Editing a nanobody against a DUF4160 protein

A phenylalanine on one helix of the target, a DUF4160 domain-containing protein from Aquirufa, presents the flat, hydrophobic ring that distinguishes this site. The site continues along the helix and onto a neighboring strand and loops. All structures and binding outcomes described here come from computation rather than measurement.

Target sequence: MPEICRFYGLTIYMFFNDHLPPHFKVKFAEFEANIKILDGSILTGNLPKNKLKLVQAWAEIHTFELITMWDSKIFHSIKPLQ

Starting nanobody (VHH): QVQLQESGGGLVQAGGSLRLSCAASGRDFIIFSFGWFRQAPGKEREFVAAIKVYEGTTKYVDSVKGRFTISRDNSKNTVYLEMNSLKPEDTAVYYCGASNRYGGPIDEPGEYSYWGQGTQVTVSS

The predicted pose of the binder on its target:
């Protein structure tokens, strides 16, 4: 499962899954969630509220890169939230 | 930042057709939603049609359903409004709006952060 980013204890992965809309997976401690790229909503799973806000901010900054990576299925690292 | 330029307005007889274009500058076209709104003199700007570019999802106000079609061409960064069976009450300045807040209500003008300058559509009886 390709890791594409890591920051503030969050690890972010992307792999193609045709059962869900364009998304990425996030892991933080015992928590994991699938997040919709285009609007930042949780598709499945759970994250602590403060960590979800960080993920959503990061995804909003990088939405274009995330969606183009999903469409190409060529996965690469994205700049962490600074 | 995106700049929008509408074209295709004009004078047409009732029952006629026009096609409006909204050309968008910028690289992020695919993550945007686009909406067409119209404003007649002395009235508030009202929703006409919208499209979410990535998914192709559309929404129309009831008064234009079956007559107007919104579409996009991703290769040209352009959104279209094809207007058929035009009526005098369709007379207005038509504005194109764009939003990068994909999950918001696409039929609300407050959702749109970028606007074109408008194009006049006049339908004579």

Residues are numbered sequentially along each chain, not by an antibody scheme. Every edit is in the binder, and each variant is compared with the reference, the best design so far.

1. Introducing Asp28→Glu into CDR1 improves predicted binding. The starting design cannot be placed reliably on the target, but the variant has a defined pose, with Glu28 against the target's Phe64. The extra methylene may help the side chain reach the ring while keeping its charge in water. This variant becomes the reference.

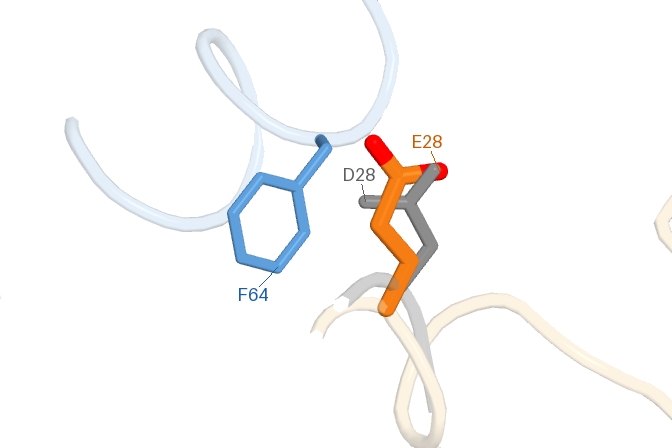
Asp28→Glu beside target Phe64, with the old side chain in gray, the new one in orange and target residues in blue. Each close-up shows one of several predicted models, with close polar atoms joined by dashes; only those that persist from model to model count as bonds in the text.

2. After Ile31→Tyr in CDR1 and Glu55→Leu in CDR2, predicted affinity is lower. In the reference, Ile31 rests against target Thr63 and Phe64, and Glu55 forms a salt bridge with target Lys36. The variant has no dependable pose. Tyrosine may crowd the helix, and leucine cannot pair with a charge, but either edit could be responsible. Neither is kept.

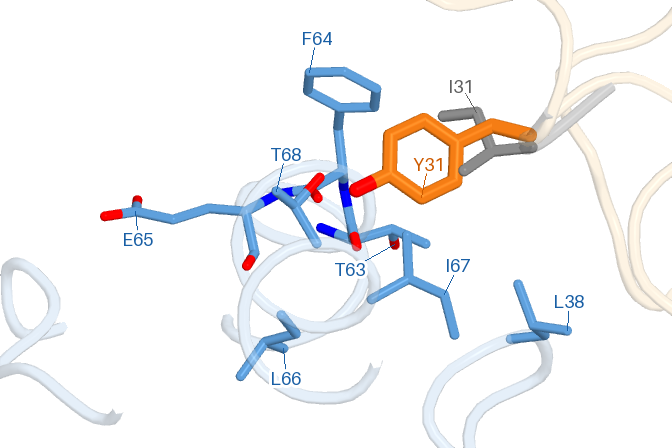
Ile31→Tyr, overlaid on the reference pose, with target residues including Thr63, Phe64 and Ile67.

3. With Tyr54→Leu in CDR2, the binder is predicted to underperform the reference by a wide margin. Tyr54 nestles among target Pro22, Leu38, Ile67 and Asp71 and hydrogen-bonds to Asp71. Leucine is hydrophobic but has neither the ring's reach nor its hydroxyl, which probably explains why the pose becomes uncertain. Tyr54 stays.

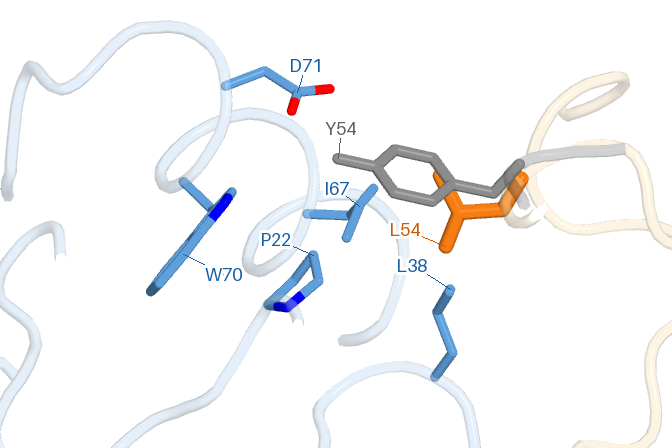
Tyr54→Leu, overlaid on the reference pose, with target Pro22, Leu38, Ile67, Trp70 and Asp71.

4. The Glu28→Met edit severely compromises predicted affinity. Glu28 lies against target Phe64, whereas the methionine variant has no reliable placement. Methionine often suits aromatic neighbors, so this position may need a polar tip as well as sufficient length. Glu28 is retained.

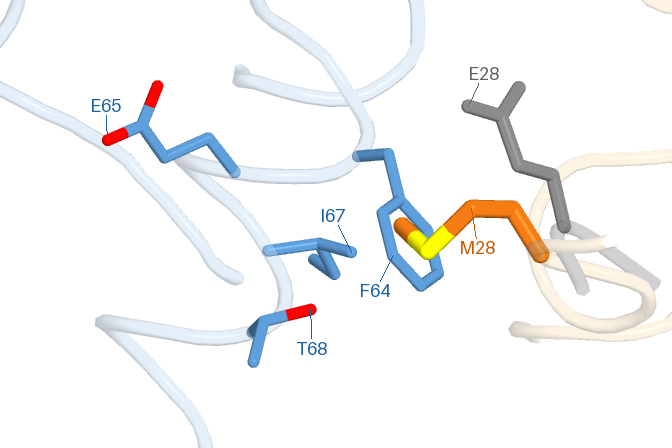
Glu28→Met, overlaid on the reference pose, near target Phe64, Glu65, Ile67 and Thr68.

5. Ile30→Pro in CDR1 brings a large predicted loss of affinity. Ile30 also leans on target Phe64, and with proline the complex is no longer well defined. Proline restricts the backbone and removes an amide hydrogen, so it may distort the loop that meets the ring. The edit is dropped.

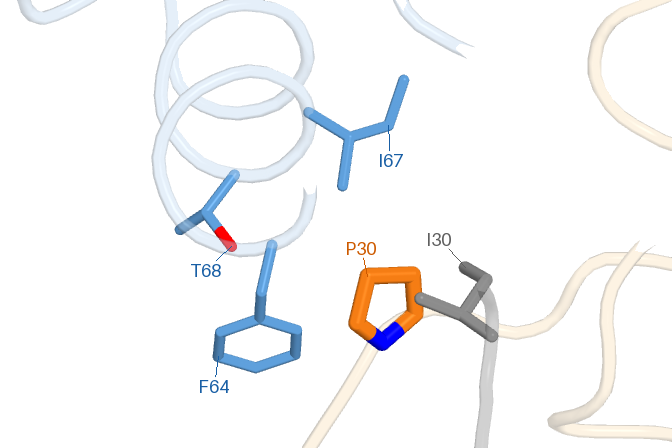
Ile30→Pro near target Phe64, Ile67 and Thr68.

6. Asn100→Lys in CDR3 is a predicted improvement. Neither side chain touches the target consistently, so contacts do not explain the gain. An effect on loop shape or overall charge is possible. Lys100 joins the reference.

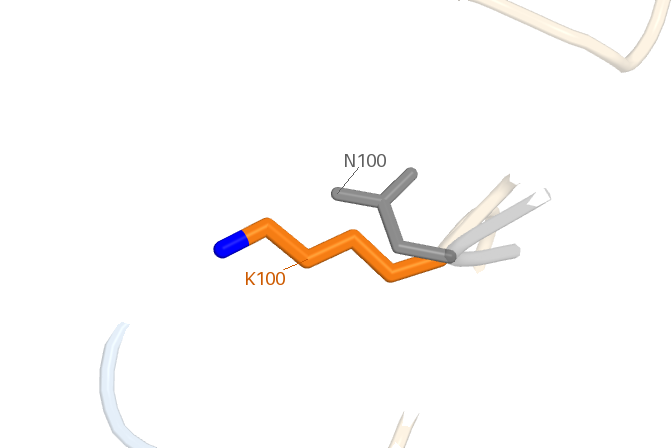
Asn100→Lys, with no target residue close enough to draw.

7. If Ser113→Asp is introduced into CDR3, predicted binding weakens sharply. Ser113 has no lasting contact with the target, yet the variant loses its well-defined pose. The cause is presumably indirect, perhaps a new charge unsettling the base of the loop. Ser113 stays.

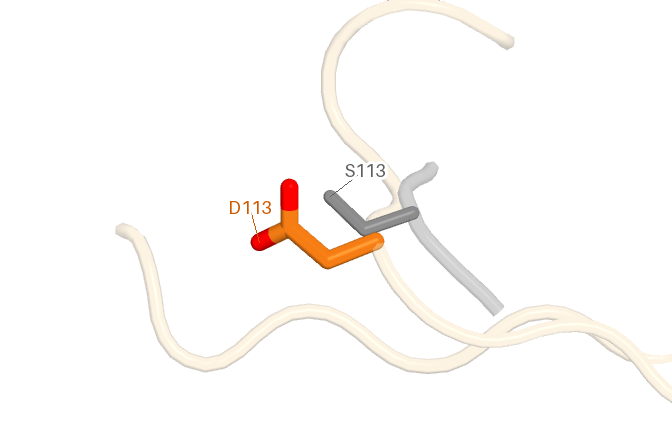
Ser113→Asp, with no target residue near enough to show.

8. After Gly103→Asp in CDR3, computed affinity is lower. Both residues only graze target Asp39. The edit puts one carboxylate near another and removes glycine's backbone freedom, and either effect could account for the loss. Gly103 is retained.

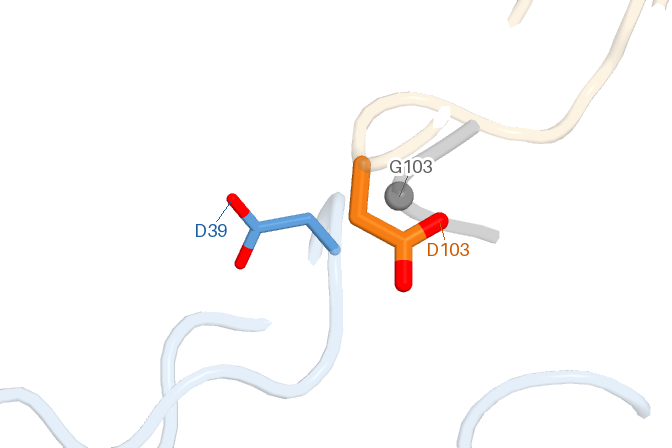
Gly103→Asp beside target Asp39.

9. Tyr54→Leu, now assessed with Lys100 present, again falls far below the reference in predicted binding. The tyrosine's contacts with target Pro22, Leu38 and Ile67 and its hydrogen bond to Asp71 give way to an uncertain pose. The gain in CDR3 evidently does not compensate, and the edit is discarded.

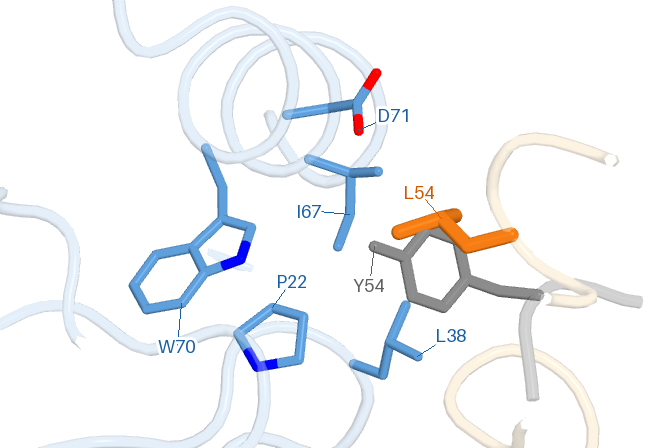
Tyr54→Leu among target Pro22, Leu38, Ile67, Trp70 and Asp71.

10. Together, Arg27→Asn and Ile30→Phe in CDR1 greatly reduce predicted affinity. Both original side chains touch target Phe64, and the variant cannot be positioned with confidence. Asparagine lacks arginine's long aliphatic stem, while phenylalanine may be too bulky here. Their effects cannot be separated, and neither is kept.

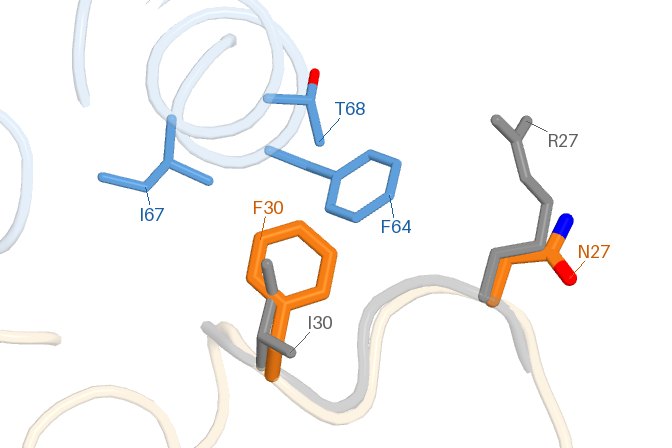
Ile30→Phe and Arg27→Asn, overlaid on the reference pose, near target Phe64, Ile67 and Thr68.

11. Arg101→Lys in CDR3 yields a predicted gain in affinity. Lysine, like arginine, merely brushes target Glu60, but its neighbor in the binder, Tyr102, acquires hydrogen bonds to the backbone of target Ala59, to Thr63 and, through its own backbone, to Glu60. The slimmer cation may let the loop settle more favorably against the helix. Lys101 is carried forward.

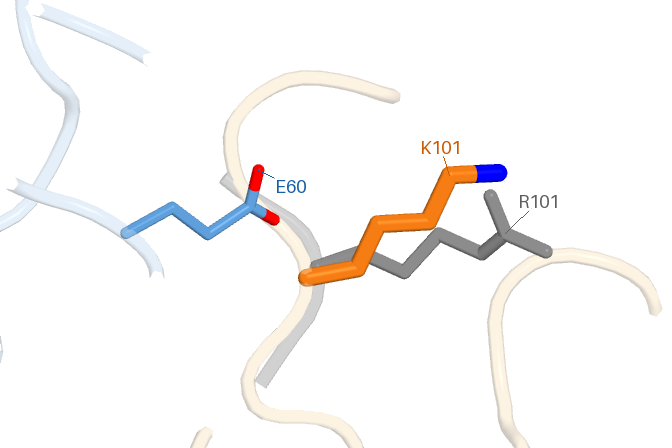
Arg101→Lys beside target Glu60.

12. Glu28→Met combined with Glu55→Tyr is predicted to impair binding severely. In the reference, Glu28 touches target Phe64, while Glu55 pairs with target Lys36 and rests against Leu38. The variant has no trustworthy pose. Tyrosine cannot form the salt bridge, but Met28 alone already causes a large predicted loss, so little is learned about position 55. Both edits are dropped.

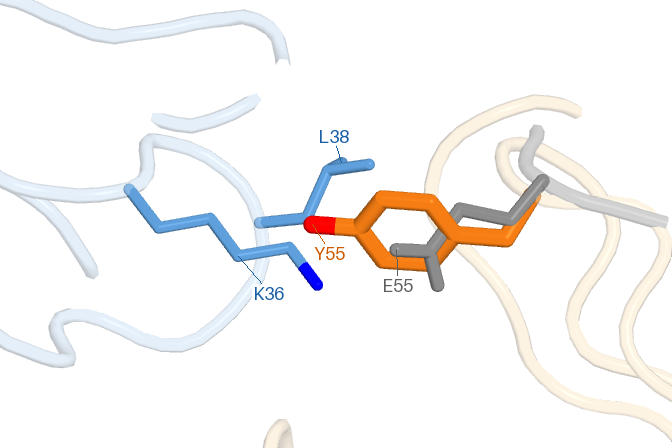
Glu55→Tyr, overlaid on the reference pose, with target Lys36 and Leu38.

13. Introducing Thr57→Ile in CDR2 and Glu111→Gly in CDR3 improves modelled binding. Neither position engages the target consistently, before or after, so the contacts offer no explanation and neither edit can be credited alone. Both enter the reference.

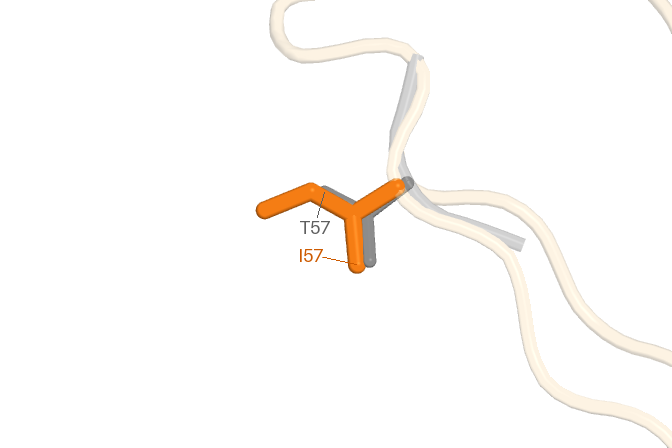
Thr57→Ile, with no target residue close enough to draw.

14. After Ile31→Leu and Glu55→Asp, predicted affinity is much lower. Leu31 still meets target Thr63 and Phe64, but Asp55 loses both the salt bridge to target Lys36 and the contact with Leu38. Binder Ile30 also leaves target Ile67, and binder Tyr102 loses its backbone hydrogen bond partner, target Ile37, and its contact with Gly40. Aspartate may be too short despite its matching charge, although leucine's different branching could also shift the fit. Neither edit is kept.

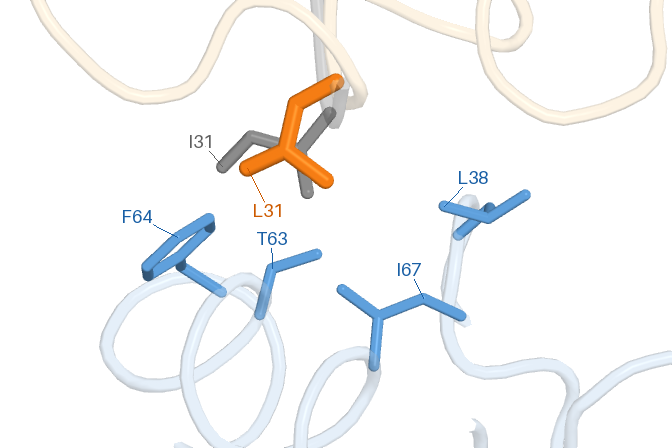
Ile31→Leu with target Leu38, Thr63, Phe64 and Ile67.

15. With Arg27→Val and Glu55→Tyr, the binder is expected to underperform the reference badly. Val27 does not maintain arginine's contact with target Phe64, and Tyr55 touches target Leu38 but forfeits the salt bridge to Lys36. Binder Tyr102 also loses its contact with target Gln56 and its hydrogen bond to Glu60. Lost reach and lost charge may both contribute, and the reference stands.

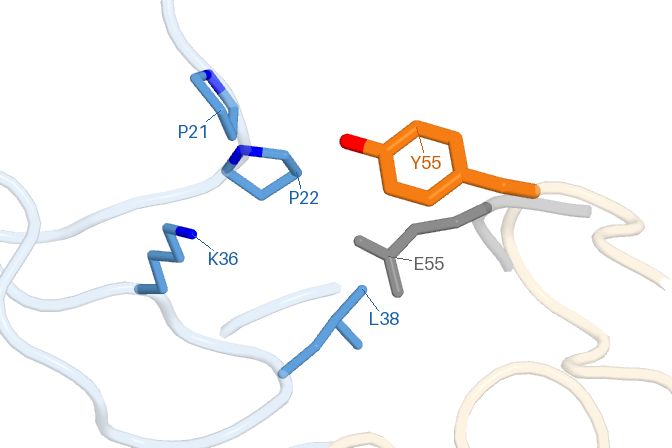
Glu55→Tyr with target Pro21, Pro22, Lys36 and Leu38.

16. The edits Tyr54→Trp and Lys101→His strongly compromise predicted affinity. Trp54 still covers target Pro22, Leu38 and Ile67, but the hydrogen bond to Asp71 disappears. His101 lies against target Leu38 and Asp39 instead of skimming Glu60, and binder Tyr102 loses its hydrogen bonds to target Glu60 and Thr63. Hydrophobic contact apparently cannot replace these polar interactions, though each edit's share is unknown. Both are discarded.

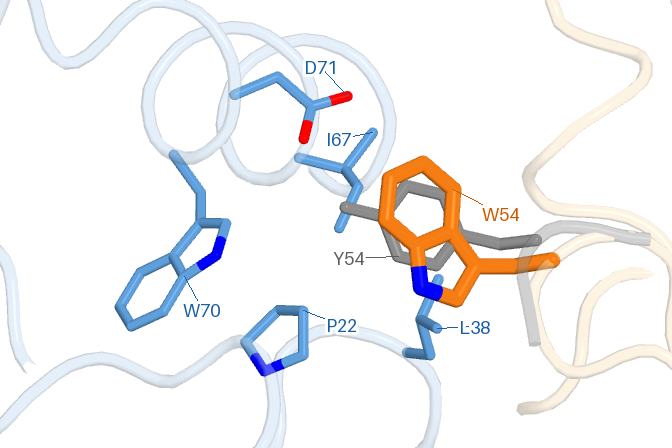
Tyr54→Trp among target Pro22, Leu38, Ile67, Trp70 and Asp71.

17. Ser99→Asn with Gly104→Arg, both in CDR3, gives a predicted gain in affinity. None of these residues, old or new, holds a stable contact with the target. The pair might influence the loop around binder Tyr102, but the contacts do not reveal a cause. Both edits are carried forward.

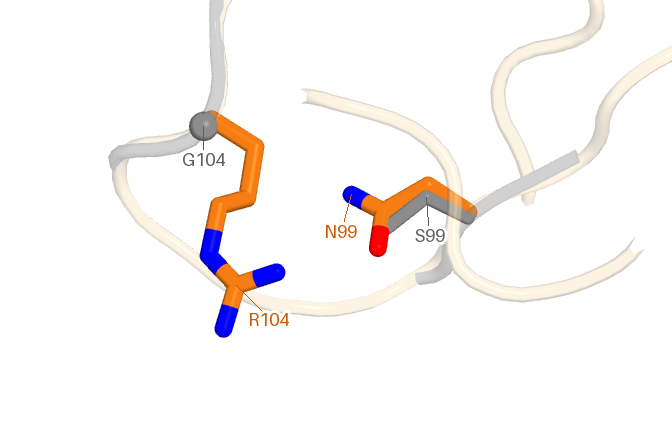
Ser99→Asn and Gly104→Arg, with no target residue near enough to show.

18. Ile31→Phe with Tyr54→Ile is a large predicted impairment. In the reference, Ile31 fits against target Thr63, Phe64 and Ile67, and Tyr54 reaches across target Pro22, Leu38 and Ile67 to bond with Asp71. The variant's placement is uncertain. Isoleucine lacks the ring and hydroxyl, as leucine does, which could suffice to explain the loss, though Phe31 may also crowd the helix. Neither edit is kept.

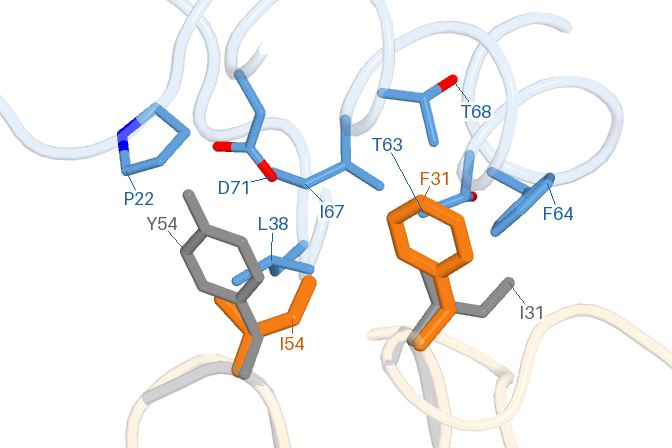
Tyr54→Ile and Ile31→Phe, overlaid on the reference pose, with target residues including Pro22, Leu38, Phe64, Ile67 and Asp71.

19. If Ile30→Val and Tyr102→His are introduced, predicted binding stays about the same. Val30 still touches target Phe64, but both it and binder Ile31 lose contact with target Ile67. His102 keeps the contacts with target Leu38, Asp39 and Glu60 but gives up Gly40, Gln56 and Ala59. It trades tyrosine's hydrogen bonds to the backbone of target Ile37 and Ala59 for bonds to the Leu38 backbone and Thr63, while its own backbone still bonds to Glu60. The new bonds may offset the smaller footprint. The reference is unchanged.

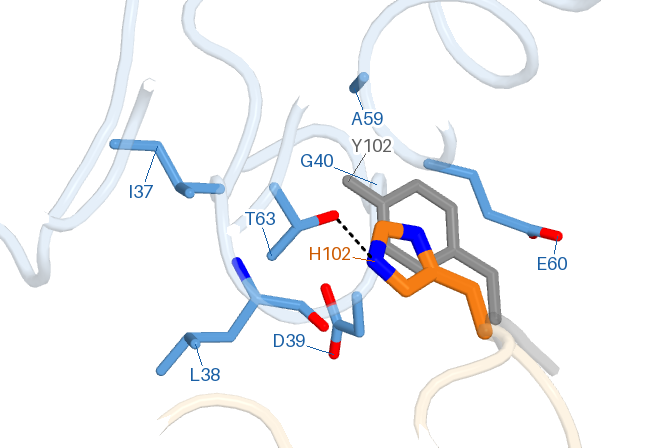
Tyr102→His with target Ile37, Leu38, Asp39, Gly40, Ala59, Glu60 and Thr63.

The best design is variant 17, which carries Asp28→Glu, Thr57→Ile, Ser99→Asn, Asn100→Lys, Arg101→Lys, Gly104→Arg and Glu111→Gly. It has a confidently modelled interface and is predicted to bind far better than the starting nanobody.

Final sequence: QVQLQESGGGLVQAGGSLRLSCAASGREFIIFSFGWFRQAPGKEREFVAAIKVYEGITKYVDSVKGRFTISRDNSKNTVYLEMNSLKPEDTAVYYCGANKKYGRPIDEPGGYSYWGQGTQVTVSS

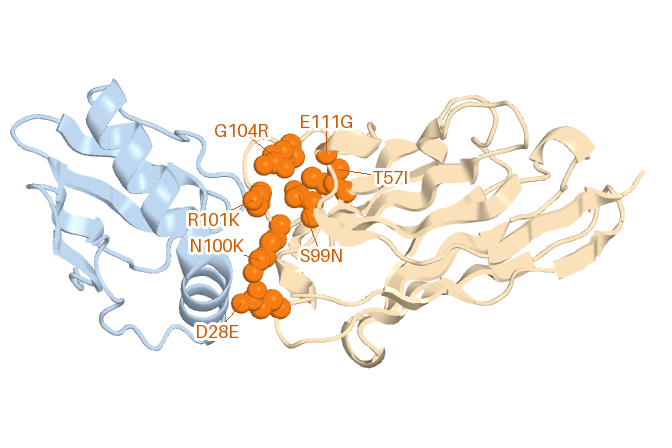
The final complex, with the target in pale blue, the binder in pale orange and side chains that differ from the start as orange spheres.

Against this target, the predictions favor three groups of contacts. In CDR1, Glu28 and the branched aliphatic side chains of Ile30 and Ile31 gather around target Phe64, with the isoleucines also covering Ile67. In CDR2, Tyr54 supplies a ring for target Pro22, Leu38 and Ile67 and a hydroxyl for Asp71, while Glu55 supplies an acid long enough to reach target Lys36. In CDR3, position 102 appears to need a hydrogen-bonding ring between the target's Ile37–Gly40 loop and its helix, with lysine preferred to arginine at 101. Histidine at 102 and valine at 30 are tolerated as a pair.

The predictions disfavor aspartate or methionine at binder position 28, proline at 30, leucine at 54, and aspartate at 103 or 113. Every variant that replaces Arg27, Ile31 or Glu55 also fares worse, although none isolates those edits. The predictions therefore favor keeping Ile31, Tyr54 and Glu55 intact and seeking further gains at nearby loop positions that make little direct contact with the target.